Client: The target is a DUF503 domain-containing protein from a Deltaproteobacteria bacterium: MFVGLVKMSVYIPEGHSLKEKRRILNIIKDRVRNKMNIVVAEVGEQDLWQRAELGFAVVSNDSSFVDSIVTKTTEMIEGIIPGHIIDRKYEIISF

The starting minibinder is: SPSPAELSSEKLFRLVMELLDARERLRAGPSSPAAREEFKEIARELQREQELYIREVEEEEEERRRRQ

Folding the sequences together gives this model.
Amino acid sequence: MFVGLVKMSVYIPEGHSLKEKRRILNIIKDRVRNKMNIVVAEVGEQDLWQRAELGFAVVSNDSSFVDSIVTKTTEMIEGIIPGHIIDRKYEIISF
Amino acid sequence: SPSPAELSSEKLFRLVMELLDARERLRAGPSSPAAREEFKEIARELQREQELYIREVEEEEEERRRRQ
Repeated sequence: MFVGLVKMSVYIPEGHSLKEKRRILNIIKDRVRNKMNIVVAEVGEQDLWQRAELGFAVVSNDSSFVDSIVTKTTEMIEGIIPGHIIDRKYEIISF
Repeated sequence: SPSPAELSSEKLFRLVMELLDARERLRAGPSSPAAREEFKEIARELQREQELYIREVEEEEEERRRRQ
């Protein structure tokens, strides 16, 4: 069993309110859920308007599948907010 | 009433949060067999729930197509 864990910090230059931040995050969450069947969670920086920490996980018995889904999901998020992923942490854990 | 897919999506959200929290606990403390097993159990539950979610979404889409 392989577990792919991703955390990423994103910058939201249009974030002049919590409402605007949530609008951008909802676009990301909805697009990833609809296209990849992946739930993206906000895992940190909830009190900041122009920053968010996002996380998701992929679990499979096939490590190449995990890597493929993480890559596609990350590319999808990058396409929604191009150039605004400040930091990305990805690890695969095997059991 | 929420749909089966909506209920599954909410459970997936909780499992993702639990899995990330469990991973941070493994980083912050001494690695123990019990802590590793807890992480692994959450991951297995996430895998099962993810498979269920995909199936429920596909069933809801098929049902919608048949009713058109």

Consultant: Every structure and binding effect we discuss is computed, not measured.

Client: Is the binder predicted to be worse with tyrosine in place of its Phe39, leucine in place of Ala43 and glutamate in place of Gln47?

Consultant: Yes, it is predicted to bind worse, in a different pose. Phe39, on the binder's second helix, rests against the target's Val3, Leu5, Ile93 and Phe95, whereas tyrosine only grazes Phe95. Position 43 moves from target Met1 to Phe95, and position 47 loses target Val59. No single mutation can be blamed, and the starting sequence remains the working design.

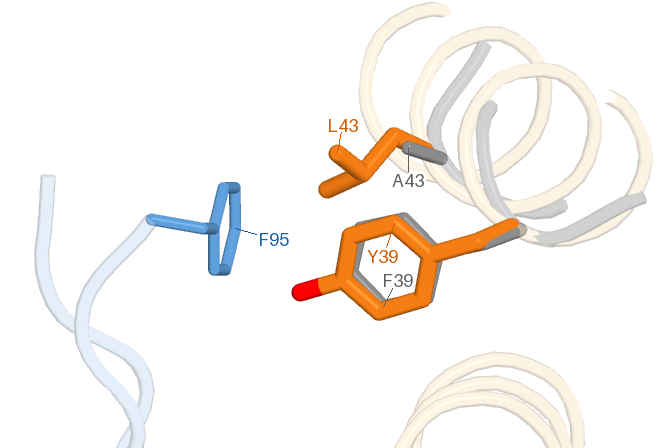
Tyrosine in place of Phe39 and leucine in place of Ala43 near target Phe95, with the old binder laid onto the new pose, old side chains gray, new ones orange and target residues blue. In every panel, a dashed line is a polar contact in that particular model; the description keeps to bonds found in a majority of the models.

Client: Which way does affinity move with valine in place of Leu46, histidine in place of Gln50 and aspartate in place of Tyr53?

Consultant: Sharply downward, in the prediction. Valine still touches target Val59, and histidine keeps the hydrogen bond to the backbone of target Asn37. Aspartate trades the ring's packing against target Arg33 and Asn37 for a salt bridge to Arg33, while binder Met17 loses target Val43. Losing the ring may be costly, but that mutation is not isolated.

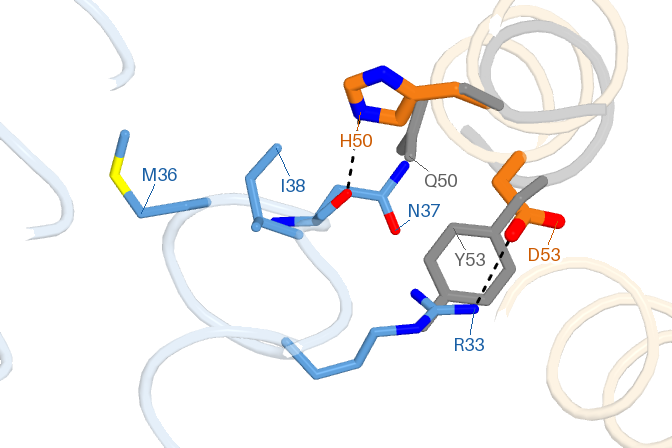
Histidine in place of Gln50 and aspartate in place of Tyr53, with target Arg33, Met36, Asn37 and Ile38.

Client: For tighter binding, is it worth synthesizing the mutant with alanine in place of both Phe13 and Phe39, and tyrosine in place of Met17?

Consultant: Probably not; predicted binding looks unchanged. Of their target partners, position 13 keeps only Ala41, position 17 only Val43 and position 39 only Phe95. Binder Val16 gains target Ala41 and Gly55, so repacking may offset the losses.

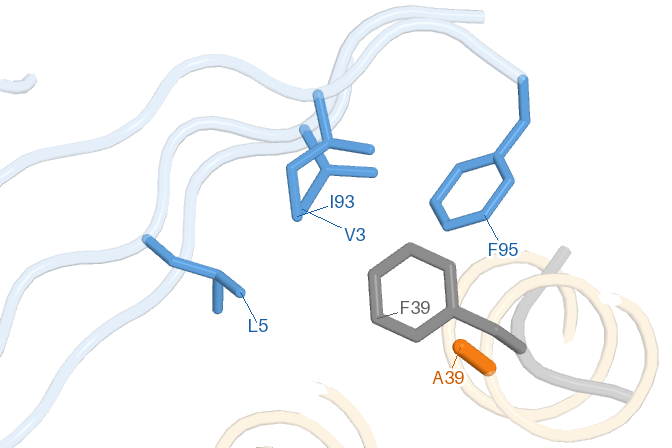
Alanine in place of Phe39, with target Val3, Leu5, Ile93 and Phe95.

Client: Does the binder fare worse with arginine in place of Leu19, histidine in place of Arg36 and valine in place of Leu46?

Consultant: Yes, predicted binding is far worse, and no reliable pose emerges. In the working design, Leu19 and Leu46 meet target Leu5 and Val59, while Arg36 just brushes target Phe95. A charge against nonpolar Leu5 is one plausible cause.

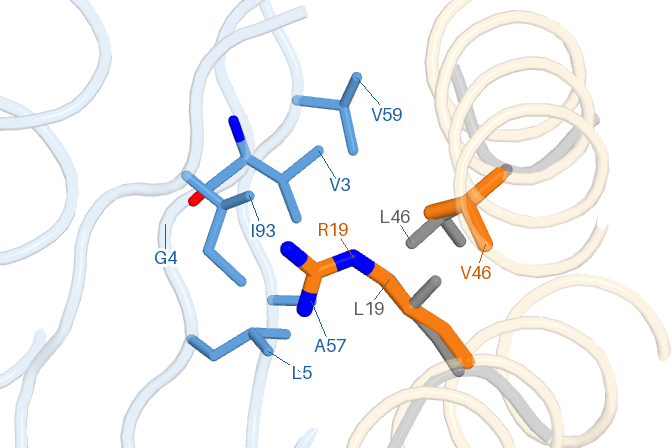
Arginine in place of Leu19 and valine in place of Leu46, laid onto the earlier pose near target Val3, Leu5, Ala57 and Val59.

Client: Where does affinity go with lysine in place of Leu12?

Consultant: Downward, as modelled. Leu12, on the first helix, lies against target Val39. Lysine keeps that contact and adds a hydrogen bond to target Asn37, but binder Gln50 switches backbone partners, and binder Tyr53 and Ile54 lose target Arg33 and Asn37, respectively. The new bond apparently does not repay the disturbance.

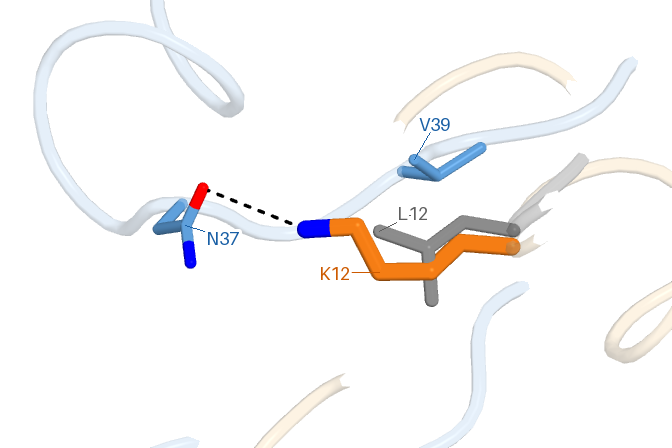
Lysine in place of Leu12, with target Asn37 and Val39.

Client: Is leucine in place of Lys40 worth making?

Consultant: Probably not; computed binding is about the same. Either side chain leans on target Phe95, suggesting that lysine's carbon chain already supplies what leucine offers.

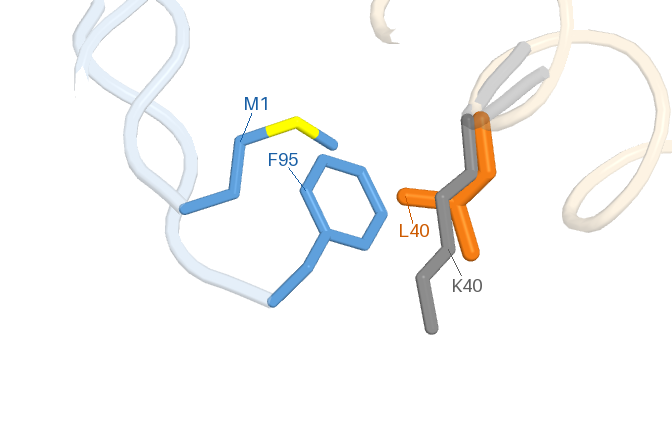
Leucine in place of Lys40, with target Met1 and Phe95.

Client: Is the mutant with alanine in place of Leu12 worse than the working design?

Consultant: Yes, it is expected to bind worse. Alanine still touches target Val39, but binder Gln50 again leaves the backbone of target Asn37 for that of Ala57 and Val59. Together with the lysine result, this suggests that nonpolar bulk at position 12 helps seat the binder.

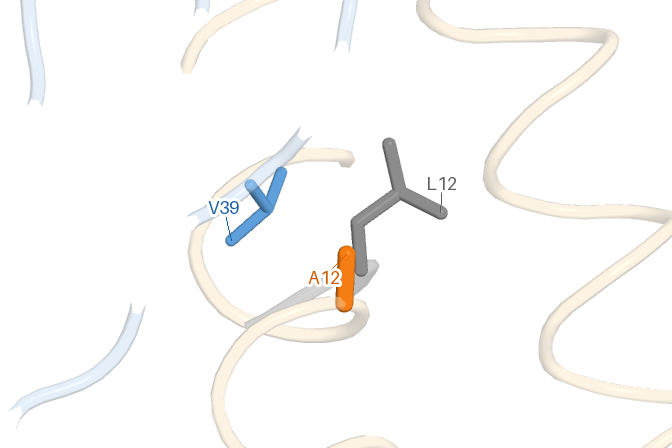
Alanine in place of Leu12, with target Val39.

Client: Which direction does affinity take with valine in place of Leu19, phenylalanine in place of Ala43 and glutamine in place of Arg44?

Consultant: Steeply downward, by prediction. Leu19 ordinarily meets target Leu5, and Ala43 and Arg44 meet target Met1. Valine might fall short, or phenylalanine might crowd the interface, but the mutant's placement is too uncertain to tell.

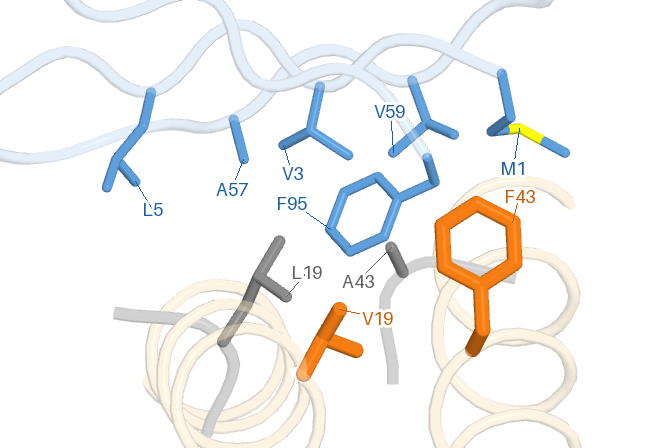
Phenylalanine in place of Ala43 and valine in place of Leu19, near target Met1, Leu5, Val59 and Phe95.

Client: Should I synthesize the mutant with glutamine in place of Arg23, isoleucine in place of Lys40 and glycine in place of Ala43?

Consultant: No, it is predicted to bind far worse and has no dependable pose. Arg23 lies across target Leu5 and Ile93 and forms a salt bridge with Glu91, which neutral glutamine cannot do. Lys40 and Ala43 touch target Phe95 and Met1, and glycine may loosen their helix. These effects cannot be separated here.

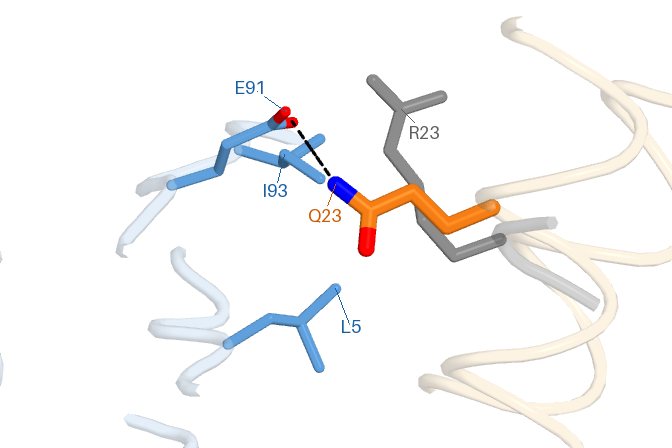
Glutamine in place of Arg23, with target Leu5, Glu91 and Ile93.

Client: Is the binder worse with just serine in place of Phe39?

Consultant: Yes, far worse in the prediction, with no trustworthy pose. Small, polar serine presumably cannot cover the target's Val3, Leu5, Ile93 and Phe95 as the ring does. Size alone is not the explanation, since alanine here is tolerated alongside two other mutations.

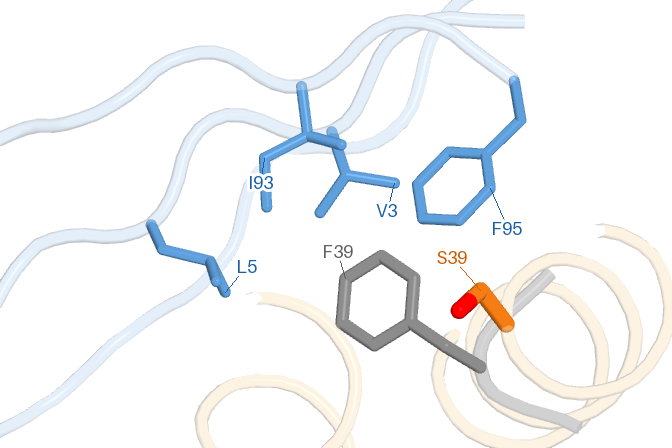
Serine in place of Phe39, with target Val3, Leu5, Ile93 and Phe95.

Client: How does affinity shift with alanine in place of Ser9?

Consultant: Upward, as computed. Serine, on the first helix, only skims target Arg33 and Val39, while alanine settles against Arg33. Its methyl group may suit arginine's carbon chain, and alanine also favors helices. This mutation joins the working design.

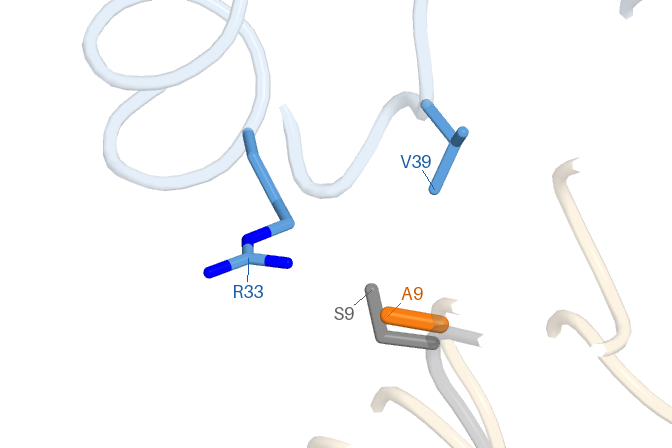
Alanine in place of Ser9, with target Arg33 and Val39.

Client: Is it worth making the mutant with phenylalanine in place of both Leu20 and Tyr53, and tyrosine in place of Gln47?

Consultant: Yes, likely so; predicted binding improves. Phe20 keeps leucine's contacts with target Leu5, Lys7 and Gly55 and adds Val6, Val43 and Phe56. Tyr47 reaches target Met1 and Ser60 as well as Val59, and Phe53 stays on target Arg33 and Asn37. Some packing is lost elsewhere, including binder Phe39 on target Phe95, and binder Arg27 comes near the like-charged target Lys7. Broad rings may cover the target's strands better, though no one mutation can take the credit. All three enter the working design.

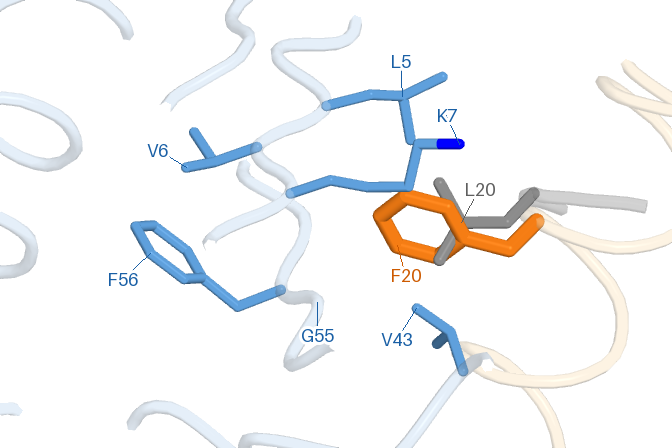
Phenylalanine in place of Leu20, with target Leu5, Val6, Lys7, Val43, Gly55 and Phe56.

Client: Does glutamate in place of Lys40 make that design worse?

Consultant: No, it is modelled to bind about the same. Both residues rest on target Phe95, so charge seems to matter little here.

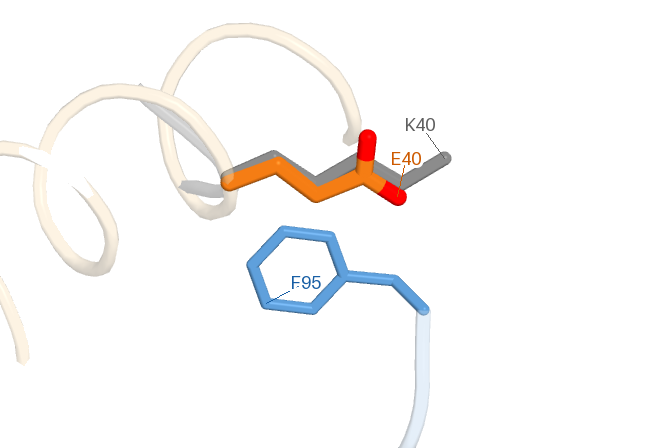
Glutamate in place of Lys40, with target Phe95.

Client: Which way does affinity go with histidine in place of Gln50?

Consultant: Nowhere much; the prediction stays put. Histidine preserves glutamine's hydrogen bond to the backbone of target Asn37, so either donor appears to serve.

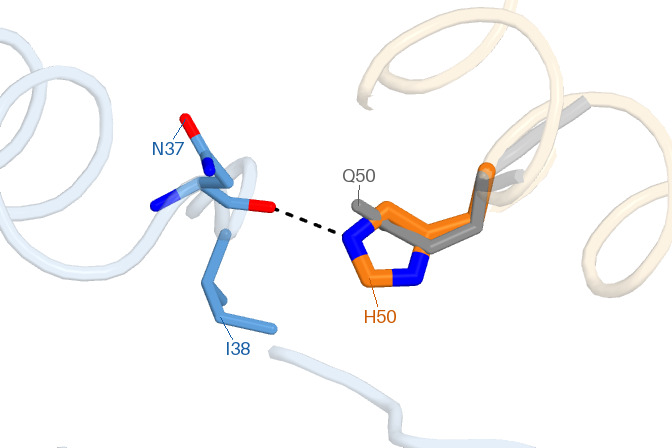
Histidine in place of Gln50, with target Asn37 and Ile38.

Client: Does glycine in place of Pro33 merit synthesis?

Consultant: Probably not; expected binding is unchanged. Neither residue, early in the second helix, makes lasting contact with the target.

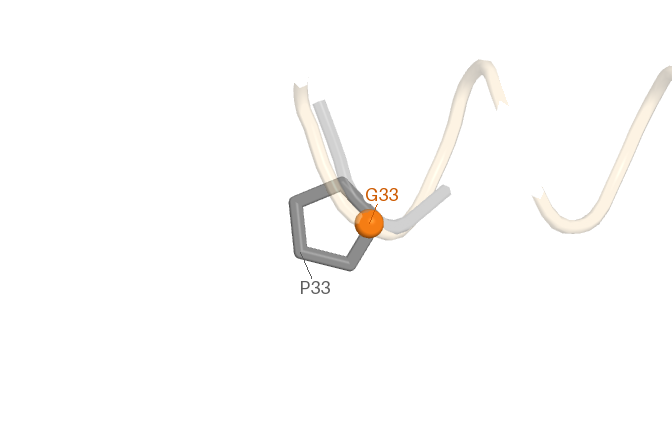
Glycine in place of Pro33, with no target residue near enough to draw.

Client: Is the binder worse with glutamate in place of Lys40, histidine in place of Leu46 and alanine in place of Glu62?

Consultant: No, predicted binding is similar. Position 40 stays on target Phe95, histidine touches target Ala57 in addition to Val59, and position 62 has no stable partner either way. Binder Glu24 loses its salt bridge to target Lys7, but binder Arg27 is also no longer near that lysine, which may compensate.

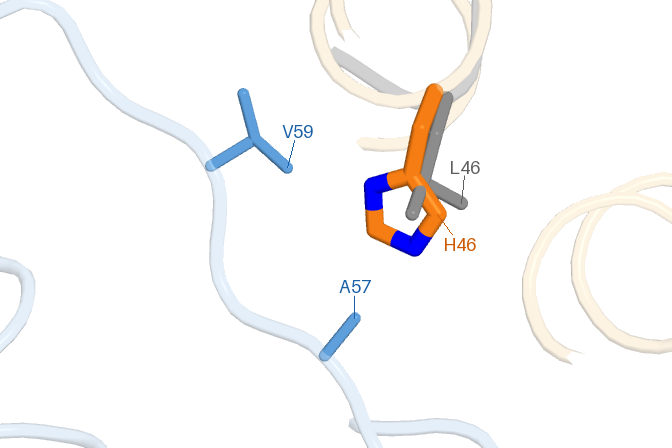
Histidine in place of Leu46 in the triple mutant, with target Ala57 and Val59.

Client: And where does affinity move with histidine in place of Leu46 alone?

Consultant: It holds level in the prediction. Histidine again adds target Ala57 to Val59, and target Lys7 again loses both its attractive and its repulsive neighbor. Binder Arg23 also loses packing against target Glu91. Gains and losses seem to cancel, and the working design keeps leucine.

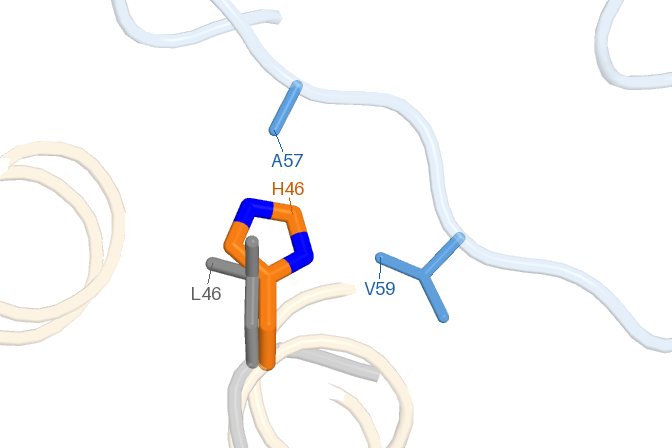
Histidine alone in place of Leu46, with target Ala57 and Val59.

Client: Is lysine in place of Phe20 worth synthesizing?

Consultant: No, it is predicted to bind far worse, with no credible pose. The ring spans target Leu5, Val6, Lys7, Val43, Gly55 and Phe56. Lysine would probably bury a charge on this largely nonpolar patch, next to the target's positive Lys7.

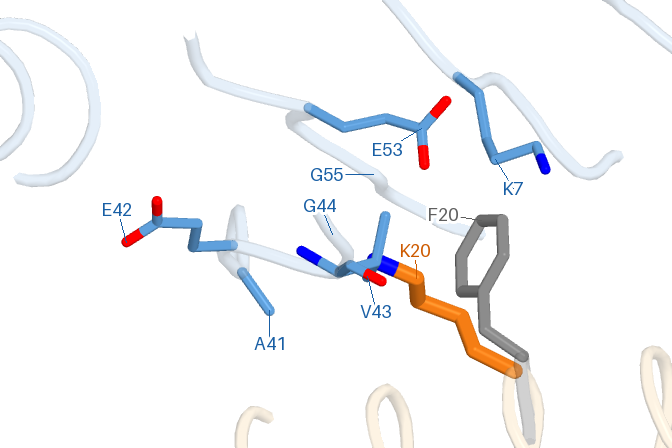
Lysine in place of Phe20, laid onto the earlier pose near target Lys7, Ala41, Val43 and Gly55.

Client: Which design is best overall?

Consultant: The one with alanine in place of Ser9, phenylalanine in place of Leu20 and Tyr53, and tyrosine in place of Gln47. Its modelled interface is confident, and it is predicted to bind far better than the start: SPSPAELSAEKLFRLVMELFDARERLRAGPSSPAAREEFKEIARELYREQELFIREVEEEEEERRRRQ

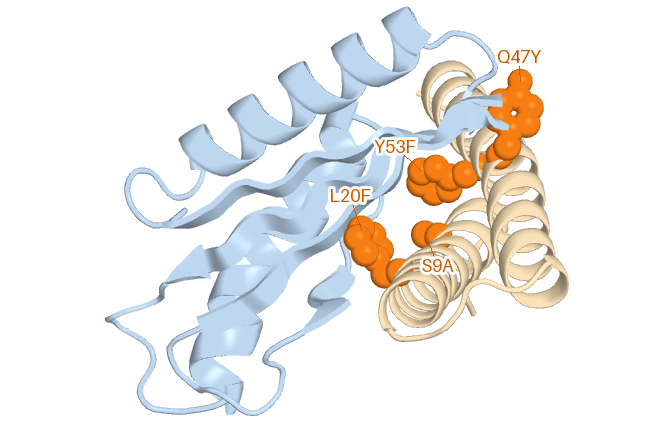
The final complex, with the target pale blue, the binder pale orange and side chains that differ from the start as orange spheres.

Client: So what does this target want from a binder?

Consultant: The predictions favor nonpolar cover for its strands. On the binder's first helix, that means an aromatic ring at 20, leucine at 12 against target Val39 and probably leucine at 19 against target Leu5. On the second, they favor Phe39 over target Val3, Leu5 and Ile93, and Tyr47 by target Val59. Binder Ala9 and Phe53 cover target Arg33, though the gain at 20, 47 and 53 is known only as a set.

The favored design also pairs its Arg23 and Arg27 with target Glu91, its Glu24 with target Lys7, and a hydrogen bond donor at 50 with the backbone of target Asn37. Binder positions 33, 40 and 46 accept some changes without predicted gain. The predictions argue against lysine at 20, serine at 39, and lysine or alanine at 12. Changes at 19, 23 and 43, valine at 46 and aspartate at 53 also call for caution, although they appear only in combinations.